Biochemist: The target is a TNase-like domain-containing protein from Haematobacter.

Target sequence: MRPVRSGTMFTLLSPPRMLRRALRLRSRLLFLVLLATLGPAGLDMGMAVVKPIHEGNGKTCRIWSVTDGDTLKLACLTRGLVNTRLRGFDTPELFSPGCPSEFARAVAATWLLRWKLWGAEHIEVRIGSRDLYGRSLATVLLDGRPLAAIMVSSGLARAYDGGRRQGWCGGLI

Starting minibinder: MSPEVRAYLATAEALVDALMRLIERRERRGGGDDEPDEEERRLLARAFMLGPRLHKQAAALAQ

Backbone model:
């Protein structure tokens, strides 16, 4: 290292501390991004192993994945893999949000659904007809309580009976 | 490494880069709750486009 004048020396000594701070922040942000986007798959896998879902006719299903706040995929012993729309409520769109606020609410609603499914001791499902998109419409009870009521009471979902959906964007962002 | 994992990681790095640039820009302006300038708005818009894409890519990897 060549010695430099004192003014230049002060300038050169500052970058290492700022670089270390920036690298730590970047690493923390990257870790949080990876955890927030891949961590859900690990939780869903755990639910598939430990959380049976009872179909009411002696048949069982397992949660394969939670797609968003009102949509999940079930692995059923007799039905195979079923793309499932949860009846009775609507949540913001996770994969096609119209605004950042809708995306944030969609993330929250999706995690609320996971939390409620994981916390329930007894999960019942009634799988009905398909919608226009080929998803099976299903009604779910968590410990005897309608999942729709639980999700709507949170403020992250709206009651929905199959009509026109209301938008989730009306604010500045 | 599969192309899907590579694409996911590239999107994650781009999102983190946009967030880091936004943080640095706001620090240079003294921080606070002031209205974002034009560059900050561009960075926010980029993060908005990258976030949902990253979630979709992650969901596809889990299937």

Structural biologist: All structures and changes in binding discussed here are predictions, not measurements.

Biochemist: What happens with P52->V and L54->N in the binder's second helix?

Structural biologist: P52 rests against the target's P97 and F103, and L54 against its T37. The variant ranks worse, so the starting sequence remains the working design. No reliable binding pose emerges, which leaves the contacts unknown and the two effects inseparable.

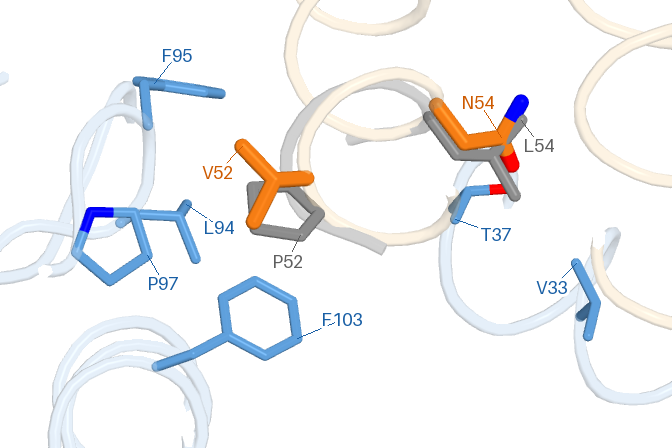
P52->V and L54->N overlaid on the earlier design's pose, with old side chains gray, new ones orange, and target residues including T37, P97 and F103 blue. In every panel, a dashed line is a polar contact in that particular model; only those that persist from model to model count as bonds in the text.

Biochemist: How about H55->E with A62->Q?

Structural biologist: Binder H55 lies against target T37 and F103, while A62 only grazes target A41. This pair ranks better and is carried forward. E55 keeps F103 and trades T37 for the target's loop residues L94 and F95, and Q62 packs more fully against A41. Either the loop contact or glutamine's longer reach could be responsible.

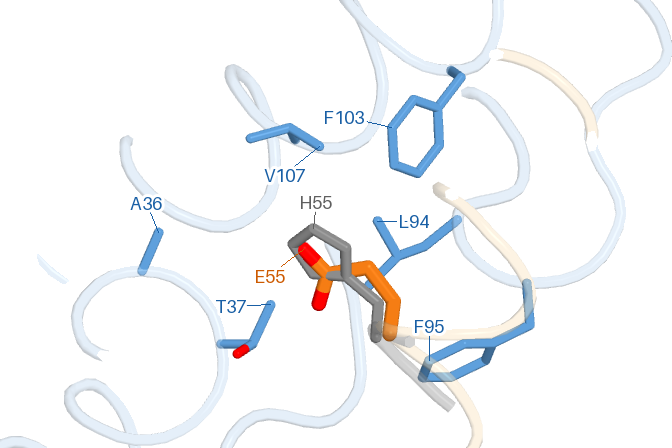
H55->E among target T37, L94, F95 and F103.

Biochemist: And Y8->F together with P52->V?

Structural biologist: Y8, in the binder's first helix, touches target L34 and L38 and hydrogen-bonds to T37; P52 meets target P97 and F103. The result ranks far worse, with no dependable pose. Phenylalanine lacks the hydroxyl for that bond, and valine lacks proline's rigid ring, so either loss might matter.

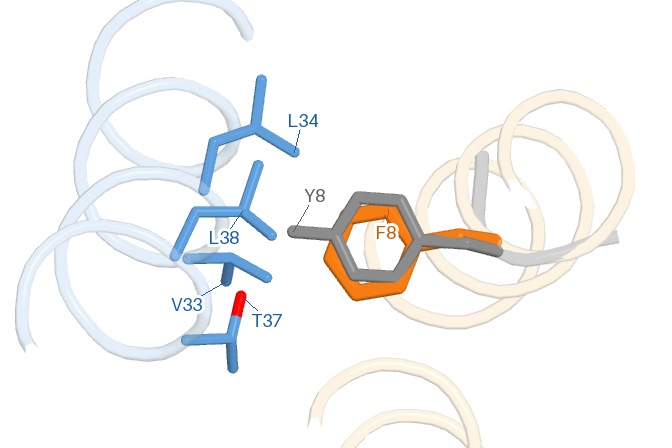
Y8->F overlaid on the earlier pose, beside target L34, T37 and L38.

Biochemist: What do E55->Y and K56->Q do?

Structural biologist: Beforehand, E55 contacts target L94, F95 and F103, and K56 leans on F95. The variant ranks better and becomes the working design. Y55 packs against target L94, F103 and V107 and hydrogen-bonds to W111. Q56 bonds to the target backbone at L94 while touching F95 and F103. An aromatic ring with a polar tip plausibly suits this greasy patch better than a carboxylate does.

Elsewhere, binder Q62 gains a hydrogen bond to target D44, and Q63 gains bonds to target S65 and T67. Binder E27 loses its salt bridge to target R21, and F48 leaves target C99 and P100, so the effect is more than local.

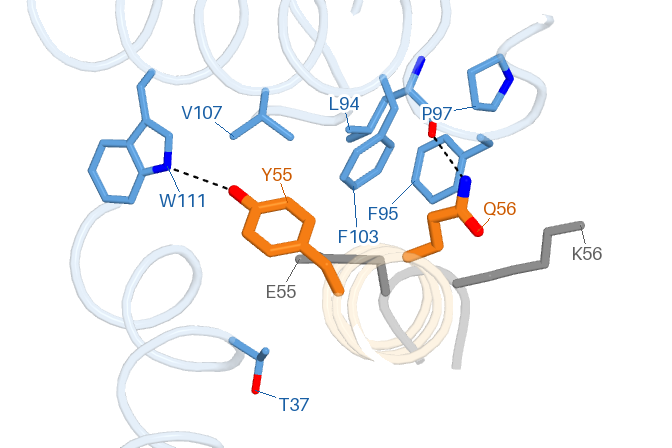
E55->Y and K56->Q with target L94, F95, F103, V107 and W111.

Biochemist: Where does A58->H with Q62->Y lead?

Structural biologist: A58 sits against target T37, and Q62 touches target A41 and bonds to D44. This one ranks far worse and cannot be placed with confidence. The rings may crowd the target helix, and the D44 bond may be lost, but both are inferences.

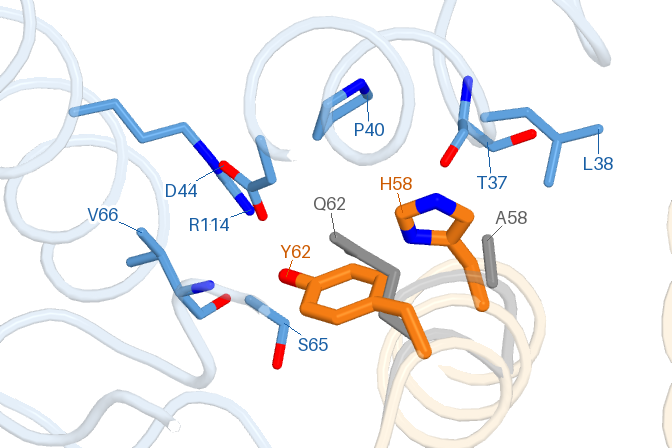
A58->H and Q62->Y overlaid on the earlier pose, near target T37, P40 and D44.

Biochemist: What about Y8->L and E13->R in the first helix?

Structural biologist: Y8 engages target L34, T37 and L38, whereas E13 now hardly reaches target R26. Together they rank far worse, without a trustworthy pose. Leucine cannot supply tyrosine's hydrogen bond, and arginine would bring a positive charge near R26; either could hurt.

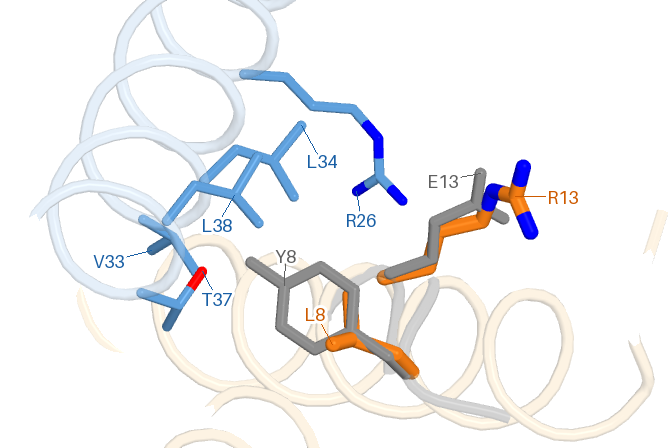
Y8->L and E13->R with target R26, L34, T37 and L38.

Biochemist: Suppose the replacements are E27->D and Y55->F.

Structural biologist: E27 has no consistent partner at this stage, while Y55 touches target L94, F103 and V107 and bonds to W111. The variant ranks far worse. D27 also finds no steady partner, and F55 retains only L94. Binder Q56 loses its packing against target F103, as does Q63 against target T67. The tyrosine hydroxyl probably holds the ring in place, although a cost from aspartate, a poorer helix former, cannot be excluded.

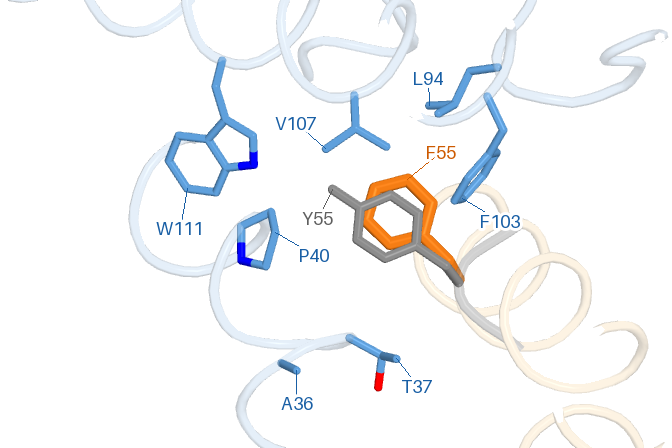
Y55->F amid target L94, F103, V107 and W111.

Biochemist: How does L19->I with Q62->A fare?

Structural biologist: Binder L19 just brushes target L29, and Q62 meets target A41 and D44. It ranks worse. I19 does pack against L29, and A62 still reaches A41, but the D44 hydrogen bond disappears, along with the one from binder Q63 to target S65. Those polar losses may outweigh the added packing.

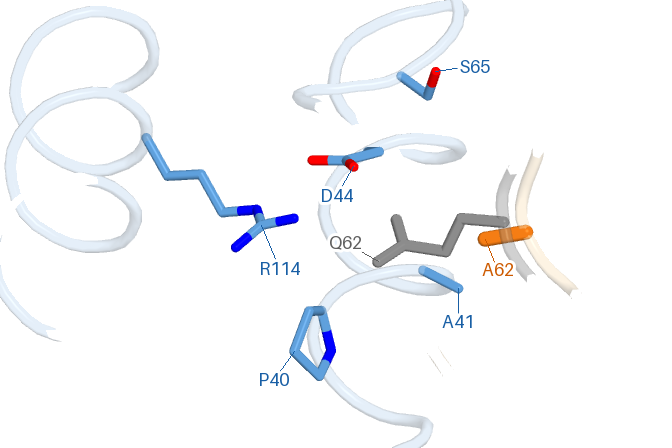
Q62->A beside target A41, D44 and S65.

Biochemist: And I23->T plus A58->F?

Structural biologist: I23 lies against target L25, and A58 against target T37. The combination ranks far worse and yields no convincing pose. Threonine offers L25 less hydrocarbon surface, and phenylalanine may not fit where a methyl group did.

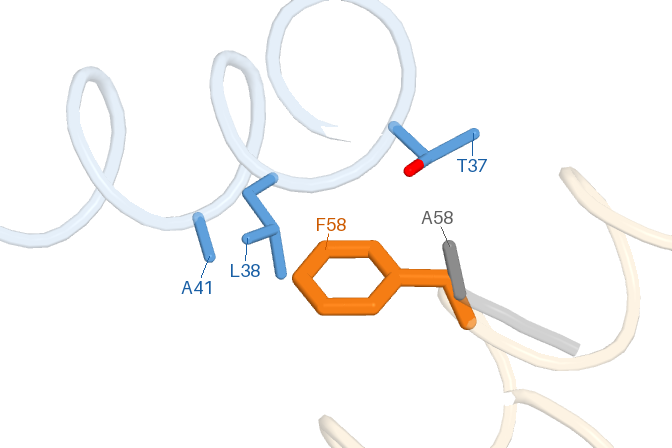
A58->F next to target T37, L38 and A41.

Biochemist: What does L54->N do alone?

Structural biologist: L54 packs against target T37. With asparagine there the design ranks better, so N54 joins the working design. It only skims target V33 and T37, but binder Y8 and Y55 both gain packing against T37, while Q63 loses its bond to target S65. Removing leucine may let the tyrosines settle closer. This casts suspicion on P52->V in the first variant, though the surrounding sequence has changed since.

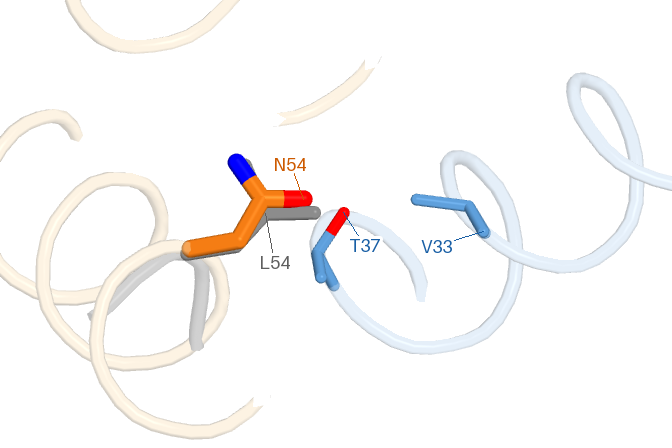
L54->N facing target V33 and T37.

Biochemist: What comes of Q56->V with Q63->S?

Structural biologist: Q56 bonds to the target's L94 backbone and touches F103. Q63, at the binder's tip, packs against and bonds to target T67, and its backbone bonds to target K73. The pair ranks far worse, and its pose is uncertain. Valine has no hydrogen-bonding side chain and serine is much shorter than glutamine, so two polar anchors may go at once.

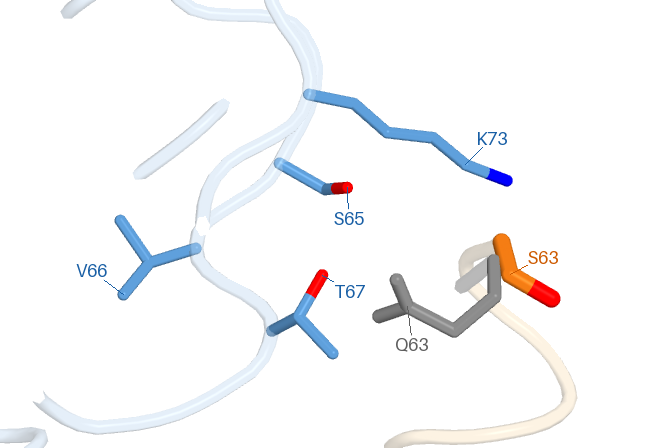
Q63->S overlaid on the earlier pose, by target S65, T67 and K73.

Biochemist: How about Y8->L paired with M20->E?

Structural biologist: Y8 covers target L34, T37 and L38, with its bond to T37, and M20 spans target A22, R26 and L29. This ranks far worse. L8 scarcely reaches L38, and E20 keeps only R26, forming a salt bridge. Binder I23 picks up target L29, but Y55 loses target T37. One new charge pair apparently cannot repay so much lost packing.

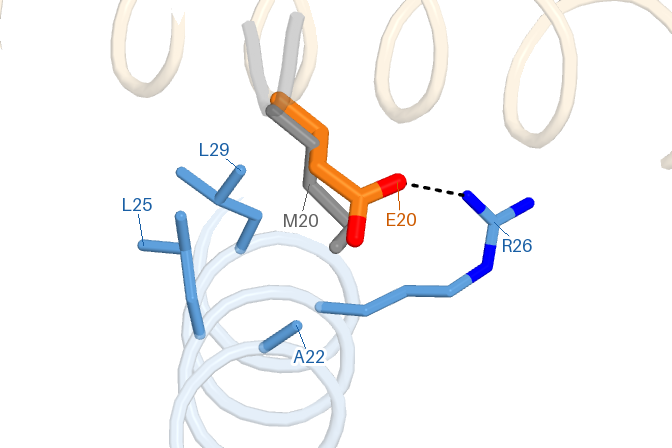
M20->E among target A22, L25, R26 and L29.

Biochemist: And E13->W with Q62->D?

Structural biologist: E13 makes marginal contact with target R26, and Q62 rests on target A41. The variant ranks far worse, with no reliable pose to explain why. Aspartate near the target's D44 could be repelled, but the bulky tryptophan is also a candidate.

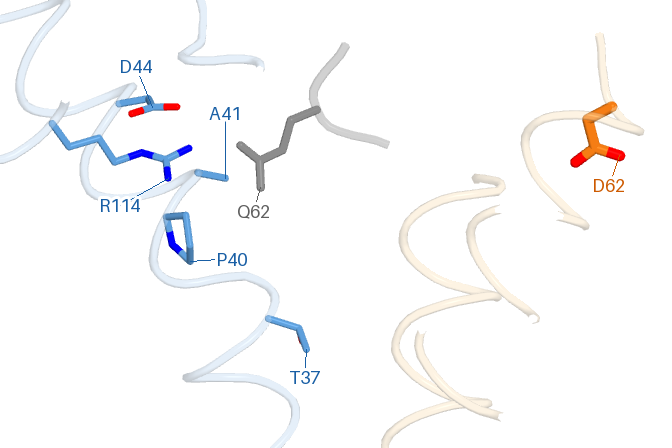
Q62->D overlaid on the earlier pose, near target A41, D44 and R114.

Biochemist: What follows from A12->G and Q63->Y?

Structural biologist: A12 lightly touches target L30 and V33, and Q63 holds target T67 and K73. They rank far worse, and the binder's placement is unclear. Glycine tends to destabilize helices, while tyrosine may be unable to reproduce glutamine's bond to the target strand.

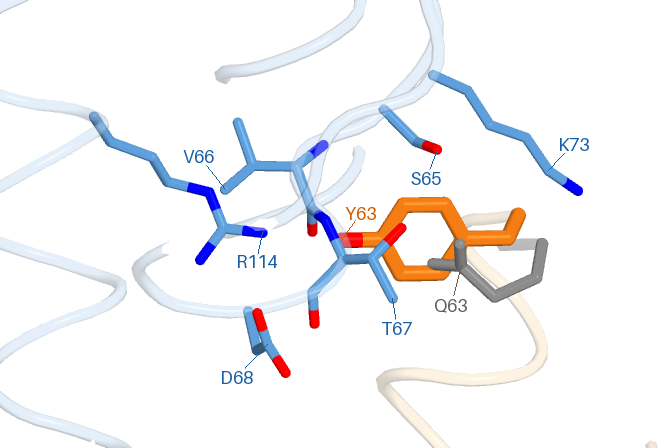
Q63->Y overlaid on the earlier pose, alongside target S65, T67 and K73.

Biochemist: What if Q56->K restores the original lysine?

Structural biologist: Q56 touches target F103 and bonds to the backbone of L94. Going back ranks worse. K56 packs against target F95 and F103 but lacks that bond. Because this replacement stands alone, it supports glutamine directly, probably for the amide's hold on the loop backbone.

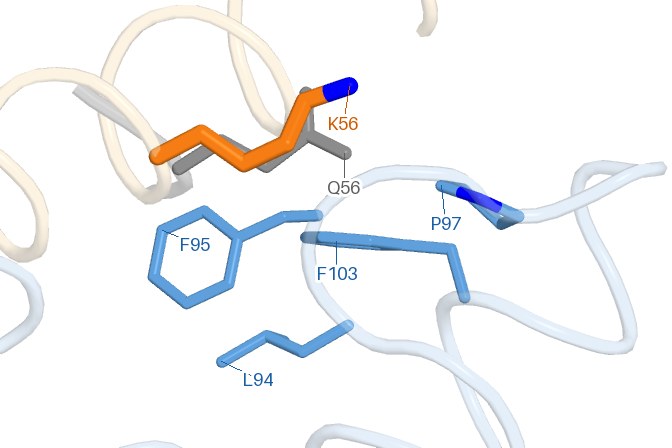
Q56->K with target L94, F95 and F103.

Biochemist: How do E27->R and A58->L compare with the working design?

Structural biologist: E27 is again salt-bridged to target R21 in that design, and A58 contacts target T37. The variant ranks far worse and has no well-defined pose. Arginine would turn attraction into repulsion, and leucine may be too large. Histidine, phenylalanine and leucine at binder position 58 all fit the crowding explanation, but each comes with a second replacement.

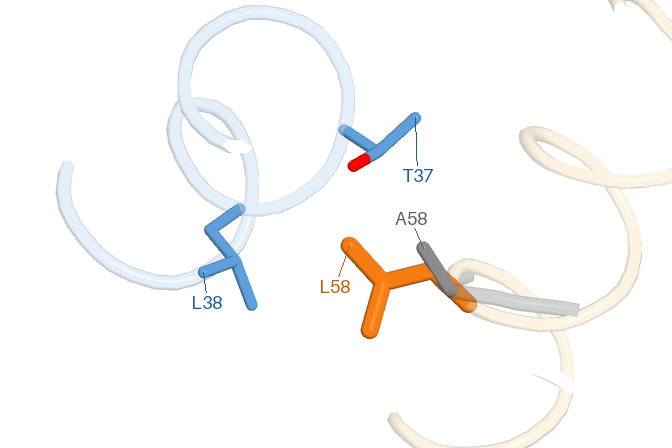
A58->L beside target T37 and L38.

Biochemist: What about L19->F with N54->L?

Structural biologist: Both old contacts are faint: L19 with target L29, and N54 with target V33 and T37. The result ranks far worse. F19 merely grazes L29 and V33, while L54 regains T37 and binder Y55 loses it. That fits the idea that leucine competes with the tyrosine for T37, though F19 may add its own cost.

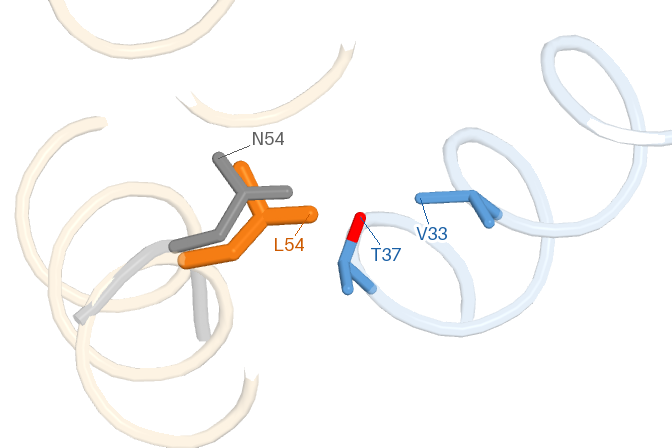
N54->L opposite target V33 and T37.

Biochemist: And I23->Y with Q63->S?

Structural biologist: I23 touches target L25, and Q63 bonds to target T67 and K73. This variant ranks far worse. Y23 keeps L25 and adds a hydrogen bond to target R21, but S63 loses T67 and hardly reaches K73. The loosened tip seems the likelier cause, although serine is never tried alone.

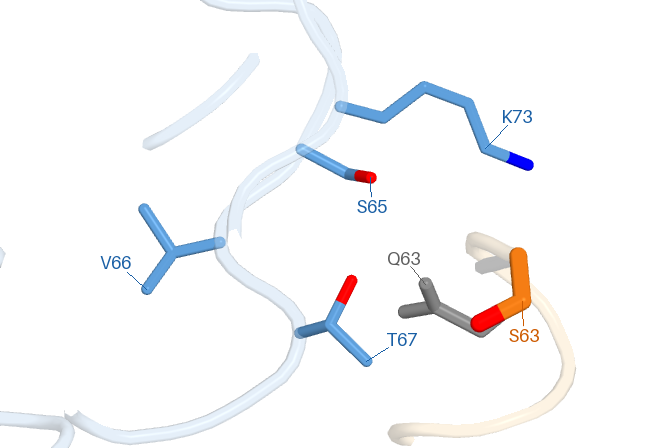
Q63->S near target S65, T67 and K73.

Biochemist: Which design comes out best overall?

Structural biologist: The working design carrying L54->N, H55->Y, K56->Q and A62->Q. It ranks far better than the start, and its interface is predicted with confidence.

Final sequence: MSPEVRAYLATAEALVDALMRLIERRERRGGGDDEPDEEERRLLARAFMLGPRNYQQAAALQQ

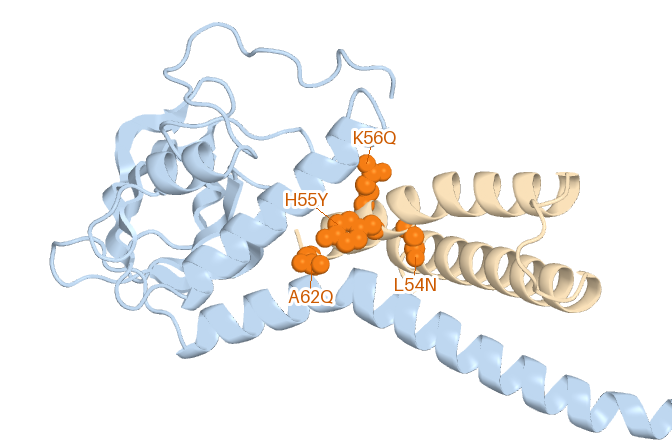
The whole final complex, with the target pale blue, the binder pale orange, and side chains that differ from the start as orange spheres.

Biochemist: So what does this target want from a binder?

Structural biologist: The predictions favor a hydrophobic face on the binder's first helix, with L15, V16, M20 and I23 lying along the target from A22 to V33. At one end, binder E27 pairs with target R21. At the other, binder Y8 provides a ring for target L34 and L38 and a hydroxyl for T37.

On the second helix, they favor side chains that both pack and hydrogen-bond: tyrosine at 55 for target F103, V107 and W111, and glutamine at 56 for the target's L94 backbone. Around target T37, asparagine at binder position 54 is preferred to leucine, and 58 probably needs to stay small. Binder P52 and A59 cover target F103 and F95, while glutamines at 62 and 63 reach target A41 and T67.

The predictions discourage bulk at binder position 58, valine at 52, stripping the hydroxyl from Y8 or Y55, putting a charge at 20, and shortening Q62 or Q63. Those cautions come from paired replacements, so they are less certain than the preferences for N54 and Q56, each of which is compared on its own.